A protein surface that mixes greasy side chains with charged and polar ones poses a double problem: a binder must cover the former while replacing the hydrogen bonds that the latter make with water. Here that surface is formed by helices and neighbouring loops of the chemotaxis protein CheX from Micrococcales, and the binder is a nanobody.

Target sequence: MTNASPIEAEYLDSIVSTVWESLFGEPTVATPASPAPPDSVRAQVDIRGSWSGSVVVSCTRDVASGLTRDLLALPPDLPPAPDEVRDALGEIANIVAGNVKSLLPDHATLGLPEVHQDGSAEPSGPDTVAATYLATAGNLRVAVTTLEDPR

Starting nanobody: QVQLQESGGGLVQAGGSLRLSCAASGRGFKKMNMGWFRQAPGKEREFVTAISWKGGSTNYADSVKGRFTISRDNAKNTAYLQMNSLKPEDTAVYYCAGNFGIIGTSEHFYNYWGQGTQVTVSS

Predicted structure:
């Protein structure tokens, strides 16, 4: 695991499926990663340690609202507040990042979630592992990108 | 954000029993995997037991098998640790821990932690 990405696609799929079962009581279906639509919301959590990288969860505003309603147990027709959506998507990203961290050989730390609702770009690189996951609320992109060690 | 709070610790004679509780609270509580760790004076925190949110998978440290039982009540968002046949070596601060997703026996699987409750077993 030295100097290599800790996550292959099969591990990412397993993490997302296990997290979804725990949070929402449902499985997910992995598909090849799709580009994020223009109206996407994304949450990013950085991992710092012997390996450093970012975990990003992205989905449309409608999907993010659906996930928020499920997570907070809101009525089906109640639109969540913007801060509720931010908090819910951030928590999902934090949980996924925690599971990625659990696979690392050494201790690592998670940064605070950063949530962007303005369509800004996510981190990318040649060693990104990503997929799109089909769930009841809609499609969710999850990406794990290795960050270059700054010098 | 989910918060965990332990209760039920105290002083007990060797051979006695205690039941610890860990209540999970937070807006829109989710189905959390839960575990117990303990830290004796001068020692590293060690795994005691864990239970999946579905309640079908449990795991116990060898030192407590047959004496301790983990259970959960999902309606109350609470996990329980029944500790029987207590020994002075069980003296420790007991911590409730939780996560969503993958469950394991190392501390780094658990992202949510309570403040701890003292258990003292006198000989």
């Amino acid at each position: 695991m030295t100097n290599a990405s800790p996550i292959e696609a099969e591990y990412l799929d397993s993490i997302v499926s296990t997290v979804w079962e725990s949070l929402f009581g449902e499985p997910t279906v992995a598909t090849p990663a799709s580009p994020a639509p223009p109206d996407s919301v994304r949450a990013q959590v950085d991992i710092r340690g012997s390996w450093s990288g970012s975990v990003v969860v992205s989905c449309t505003r409608d999907v993010a609202s659906g996930l928020t309603r499920d997570l907070l147990a809101l009525p089906p027709d109640l639109p969540p507040a913007p801060d509720e959506v931010r908090d819910a998507l951030g928590e999902i990203a934090n949980i996924v990042a925690g599971n990625v961290k659990s696979l690392l050989p050494d201790h690592a730390t998670l940064g605070l979630p950063e949530v962007h609702q303005d369509g800004s770009a996510e981190p990318s690189g040649p060693d990104t592992v990503a997929a799109t996951y089909l769930a009841t609320a809609g499609n969710l992109r999850v990406a794990v990108t290795t960050l270059e060690d700054p010098r | 954000q989910v918060q965990l709070q332990e209760s039920g610790g105290g002083l007990v004679q060797a051979g006695g029993s205690l039941r610890l509780s860990c209540a999970a609270s937070g807006r829109g509580f989710k189905k959390m995997n839960m575990g117990w760790f303990r830290q004796a004076p001068g020692k590293e925190r060690e795994f005691v037991t864990a239970i999946s949110w579905k309640g079908g998978s449990t795991n116990y440290a060898d030192s407590v098998k047959g004496r301790f039982t983990i259970s959960r009540d999902n309606a109350k968002n609470t996990a329980y640790l029944q500790m029987n046949s207590l020994k002075p070596e069980d003296t420790a601060v007991y911590y409730c821990a939780g996560n969503f997703g993958i469950i394991g026996t190392s501390e780094h699987f658990y992202n949510y932690w309570g403040q701890g409750t003292q258990v003292t077993v006198s000989s």

All structures and outcomes here are computed predictions, not measurements. Numbering runs sequentially along each chain rather than following an antibody scheme. Each candidate adds mutations to the parent sequence, the best nanobody so far, and is compared with it.

Initially, the nanobody's CDR1 loop meets target S22, L23 and L71, and CDR2 meets target E21 and S22. CDR3 reaches target T18, L23, E91, I95, N99 and S102.

## Candidate 1

What do H108->N and N111->L do in CDR3? Together they are predicted to strengthen binding greatly. H108 rests on target S102, whereas asparagine lies against target K101 and hydrogen-bonds to the backbone of target D106. N111 only grazes the target, but leucine settles on target N94 and I95, and binder Y112 now presses against target E91. Both a polar partner for loop backbone and a nonpolar cover for the helix plausibly help. This becomes the parent sequence.

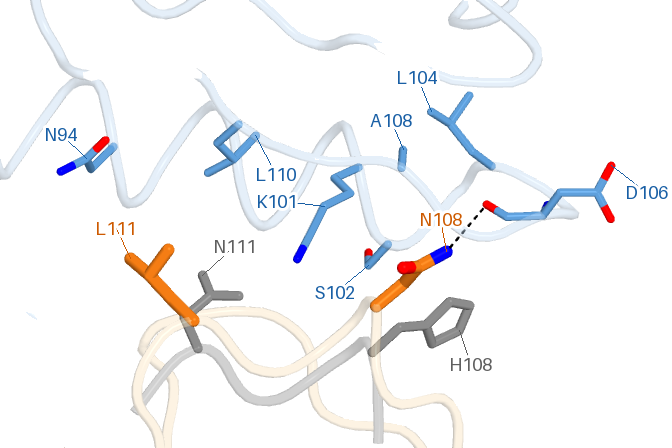
H108->N and N111->L near target N94, K101 and D106, with old side chains gray, new ones orange and target residues blue. Only one of the repeated predictions is pictured each time, with dashes for its possible hydrogen bonds; the discussion ignores those that don't recur across predictions.

## Candidate 2

How does W53->A in CDR2 fare alongside I102->F and F109->D in CDR3? The candidate ranks far lower, with no reliable bound structure. In the parent sequence, W53 lies on target E21, I102 bonds through its backbone to target N99, and F109 covers target S102. Losing aromatic surface or crowding position 102 could be responsible.

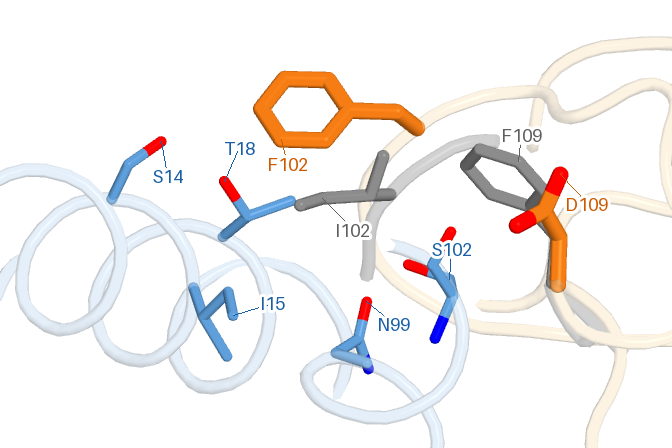
I102->F and F109->D overlaid on the parent's pose, near target I15, T18, N99 and S102.

## Candidate 3

What follows from K31->Y in CDR1 with G101->N and F109->Y in CDR3? They underperform badly in silico, leaving the pose uncertain. The parent's K31 contacts target S22, and F109 meets target S102. Its G101 skims target T18, V19, S22 and N99, where there may be little room for a side chain.

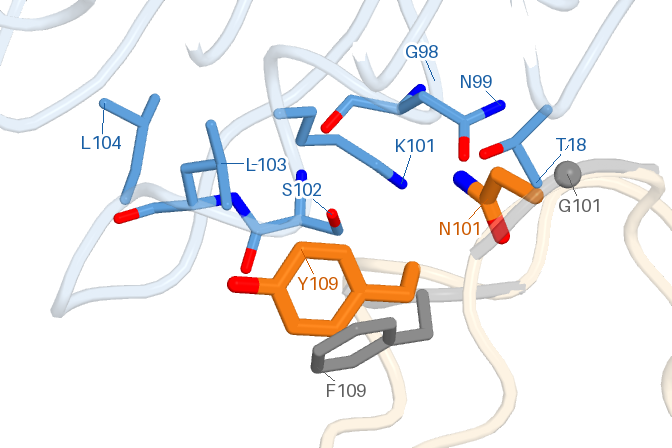
G101->N and F109->Y overlaid on the parent's pose, near target T18, N99 and S102.

## Candidate 4

And I102->F and F109->D with Y110->F, all in CDR3? This set is far inferior by the score and yields no dependable pose. Y110 only brushes target K101, so its hydroxyl seems a small loss. Suspicion falls on the mutations shared with candidate 2, beside target N99 and S102.

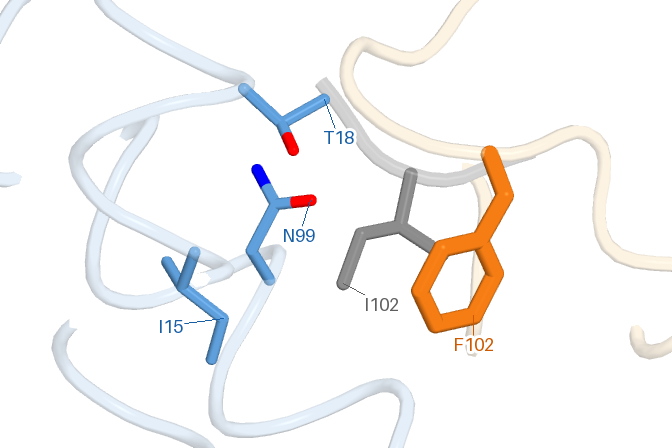
I102->F overlaid on the parent's pose, near target I15, T18 and N99.

## Candidate 5

What happens with G28->L in CDR1 and F100->I and F109->D in CDR3? They are predicted to stabilize the complex substantially. Leucine leans on target L71, which glycine hardly reaches, probably adding hydrophobic burial. I100 gives up phenylalanine's contact with target S22 but keeps target L23, I95 and the backbone bond to target N99. D109 still touches target S102.

Elsewhere, binder R27 gains target A73, K31 shifts its hydrogen bonding from target S22 to L23, and N108 no longer packs against target K101. All three mutations carry forward. Since D109 is tolerated here, I102->F becomes the likelier liability in candidates 2 and 4.

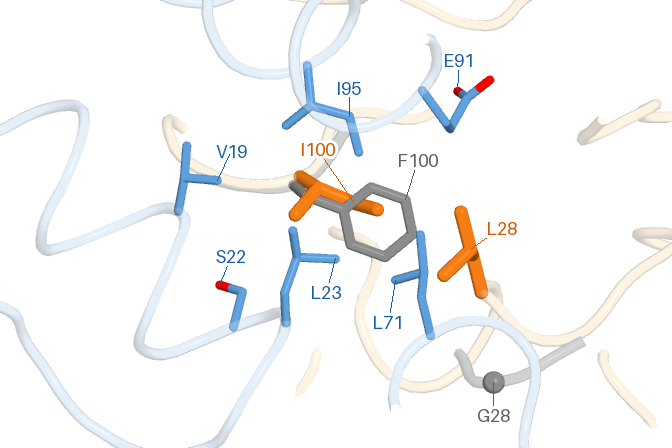
F100->I and G28->L near target L23, L71 and I95.

## Candidate 6

Where do N99->Q, G101->I and N108->D in CDR3 lead? The candidate ranks much lower, and no convincing complex emerges. In the parent sequence, binder N99 hydrogen-bonds to target N99, and N108 to the backbone of target D106 and A108. Aspartate lacks asparagine's donor group and brings negative charge toward target D106, while isoleucine may crowd position 101.

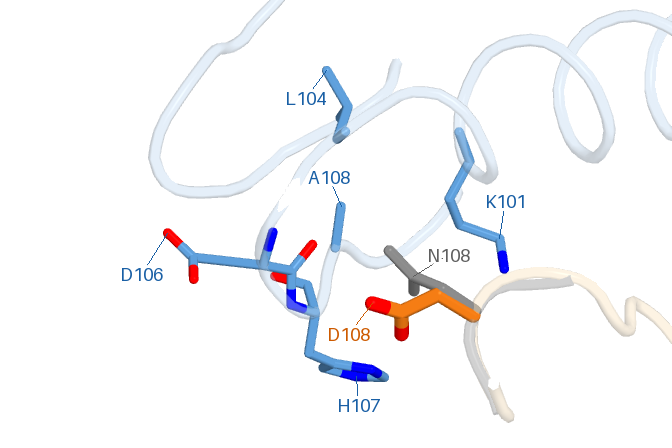
N108->D overlaid on the parent's pose, near target K101, D106 and A108.

## Candidate 7

What is the effect of L28->F in CDR1 with G101->S and I102->N in CDR3? Binding is predicted to weaken sharply. F28 extends beyond target L71 to L23 and E91, and S101 hydrogen-bonds to target N99. However, N102 loses isoleucine's packing and backbone bond there, and binder N99 loses its bond too. Binder R27 and W53 also shed contacts. The gains apparently cannot offset this rearrangement.

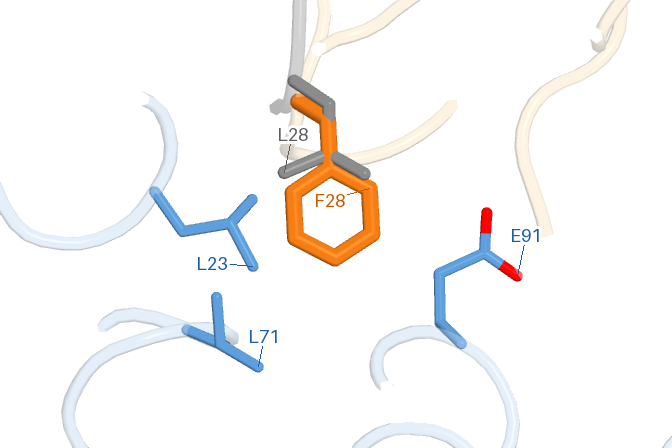
L28->F near target L23, L71 and E91.

## Candidate 8

How do I102->V, N108->P and Y112->N in CDR3 compare? They are markedly inferior by the score. V102 keeps the backbone bond to target N99 but not the packing. P108 retains the bond to target K101 but, having no donor, loses those to target D106 and A108. N112 falls short of target E91, and binder L111 leaves target I95. These losses probably add up.

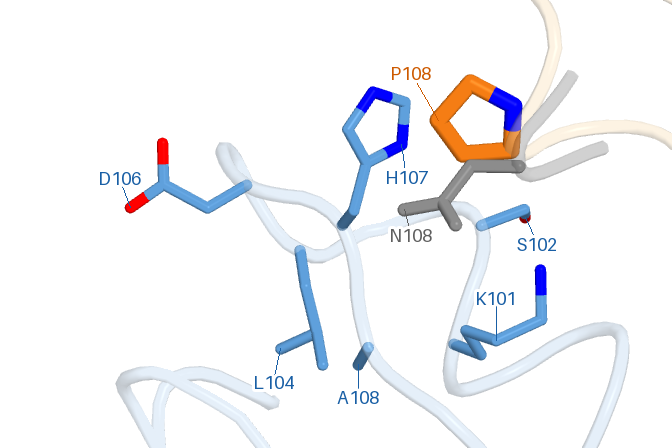
N108->P near target K101, D106 and A108.

## Candidate 9

What comes of I100->D and N108->K in CDR3? The pair is predicted to destabilize the complex severely, and no trustworthy pose is found. Aspartate would put charge against target L23 and I95, a costly place to shed water. Lysine may be too long to reproduce asparagine's bonds to the target loop.

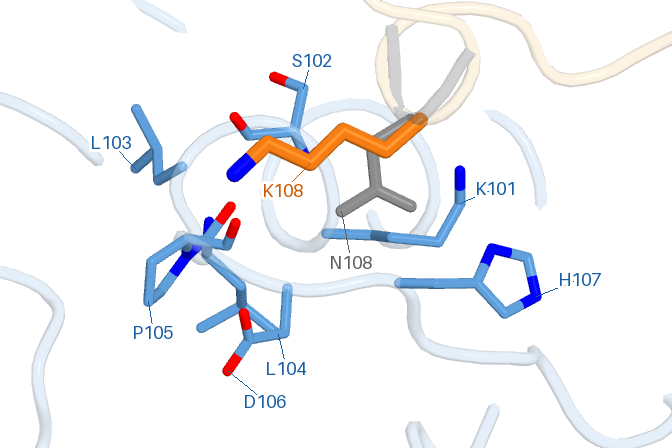
N108->K overlaid on the parent's pose, near target K101, D106 and H107.

## Candidate 10

What about G101->L and N108->S in CDR3? This candidate underperforms by a wide margin in silico, with its placement unresolved. Leucine adds bulk where glycine skirts target V19 and N99, and serine may be too short to bridge target D106 and A108. Either could explain the result.

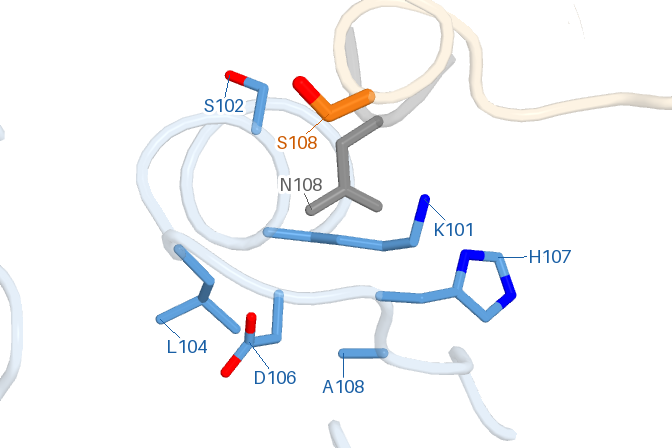
N108->S near target K101, D106 and A108.

## Candidate 11

How does the nanobody respond to L28->P in CDR1 and Y112->F in CDR3? It ranks far lower, without a credible pose. Proline restricts the backbone where leucine meets target L71. Phenylalanine keeps the ring but lacks the hydroxyl that presumably bonds to target E91.

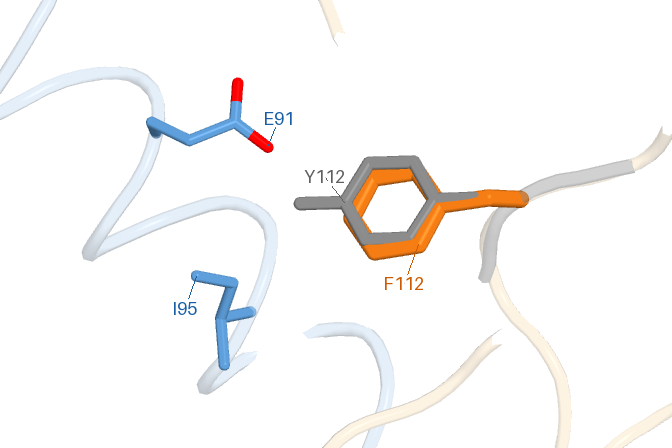
Y112->F overlaid on the parent's pose, near target E91 and I95.

## Candidate 12

What do L28->D in CDR1 and I100->L and L111->I in CDR3 bring? Predicted binding weakens greatly, and the docking is uncertain. Aspartate is a poor chemical match for target L71. The other mutations only move a branch point, against target L23 and I95 at position 100 and target N94 and I95 at 111, and their effects cannot be separated.

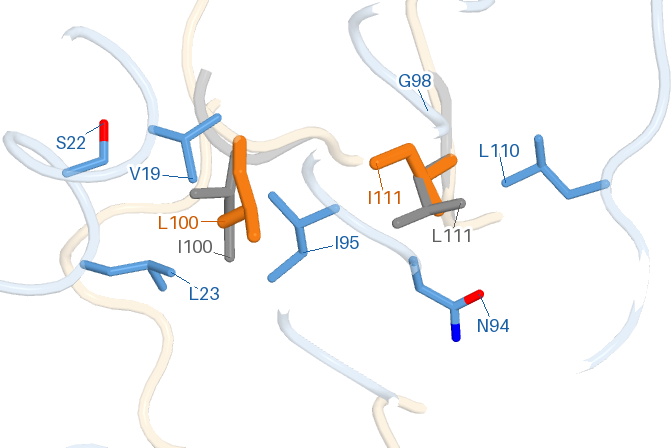
I100->L and L111->I overlaid on the parent's pose, near target L23, N94 and I95.

## Candidate 13

How do R27->K in CDR1 and N99->I and Y112->E in CDR3 perform? They are inferior by the score. Arginine rests on target L72 and A73, whereas lysine scarcely reaches L72. I99 cannot keep the hydrogen bond to target N99, and E112 loses target E91, perhaps through charge repulsion. Binder L111 also leaves target I95. New contacts, including binder I102 on target I15 and T18, seem insufficient compensation.

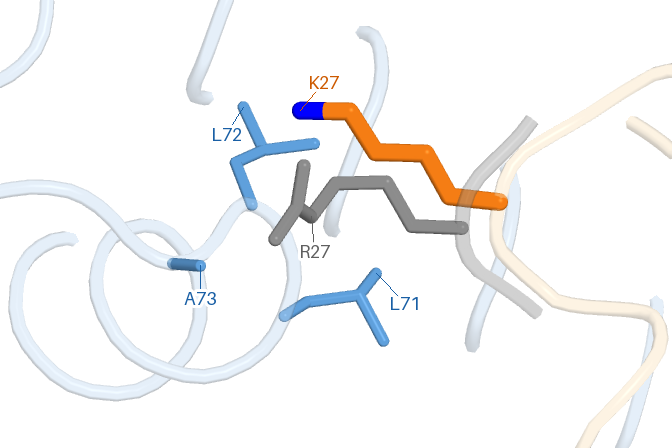
R27->K near target L71, L72 and A73.

## Candidate 14

What results from D109->S, Y110->F and L111->I in CDR3? The candidate outperforms the parent sequence in silico and replaces it. S109 largely withdraws from target S102, while F110 makes a backbone bond to target K101, which tyrosine only brushes. I111 keeps target N94 and I95 and adds target G98 and L110, suggesting a snugger fit. Binder I102 gains target I15 and T18, and N108 again lies against target K101, although binder N99 loses its hydrogen bond. Y110->F and L111->I, both seen in lower-ranked candidates, therefore appear acceptable in this company.

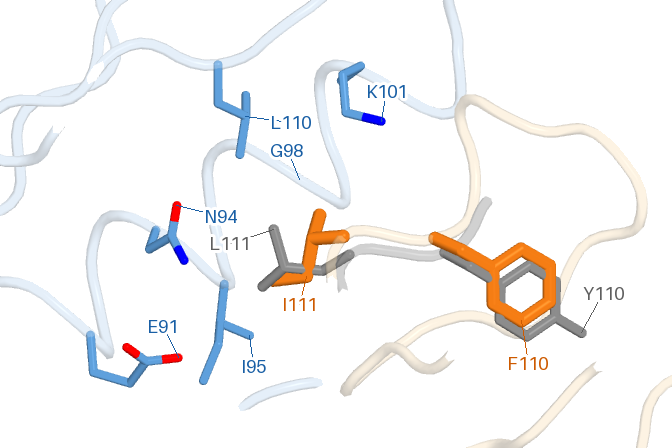
L111->I and Y110->F near target I95, G98, K101 and L110.

## Candidate 15

What do I100->V, G101->N and F110->V change in CDR3? They are predicted to destabilize the complex heavily, leaving no reliable pose. Valine offers less surface to target L23 and I95, asparagine may crowd position 101, and V110 could disturb the backbone bond to target K101.

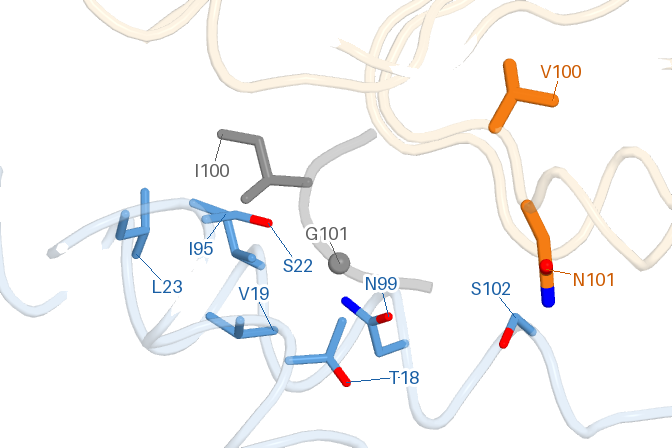
I100->V and G101->N overlaid on the parent's pose, near target V19, L23, I95 and N99.

## What the predictions favor

Candidate 14 is the best overall, ranking far above the start with a confidently modelled interface.

Final nanobody: QVQLQESGGGLVQAGGSLRLSCAASGRLFKKMNMGWFRQAPGKEREFVTAISWKGGSTNYADSVKGRFTISRDNAKNTAYLQMNSLKPEDTAVYYCAGNIGIIGTSENSFIYWGQGTQVTVSS

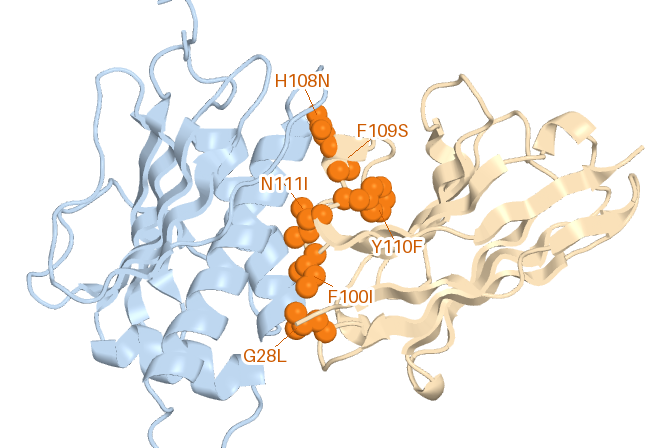
The final complex, with the target pale blue, the binder pale orange and side chains that differ from the start as orange spheres.

Because mutations always come in groups, individual preferences remain inferences. The predictions favor a CDR3 with branched hydrophobic side chains over the helices: I100 on target L23 and I95, I102 on target I15 and T18, and I111 on target N94, I95, G98 and L110. Backbone bonds to target N99 and K101 accompany this packing.

Polar contacts appear to need the right reach and a donor: binder N108 for the backbone of target L104, D106 and A108, and Y112 for target E91. Outside CDR3, R27 rests on target L72, and K31 and W53 hold the region around target S22. Leucine is retained at binder 28, though it is not a main contact in the final model, and binder 109 tolerates varied chemistry.

The predictions argue against charge at binder 28 or 100 and against replacing binder G101, I102, N108 or Y112, since every candidate that does so ranks lower.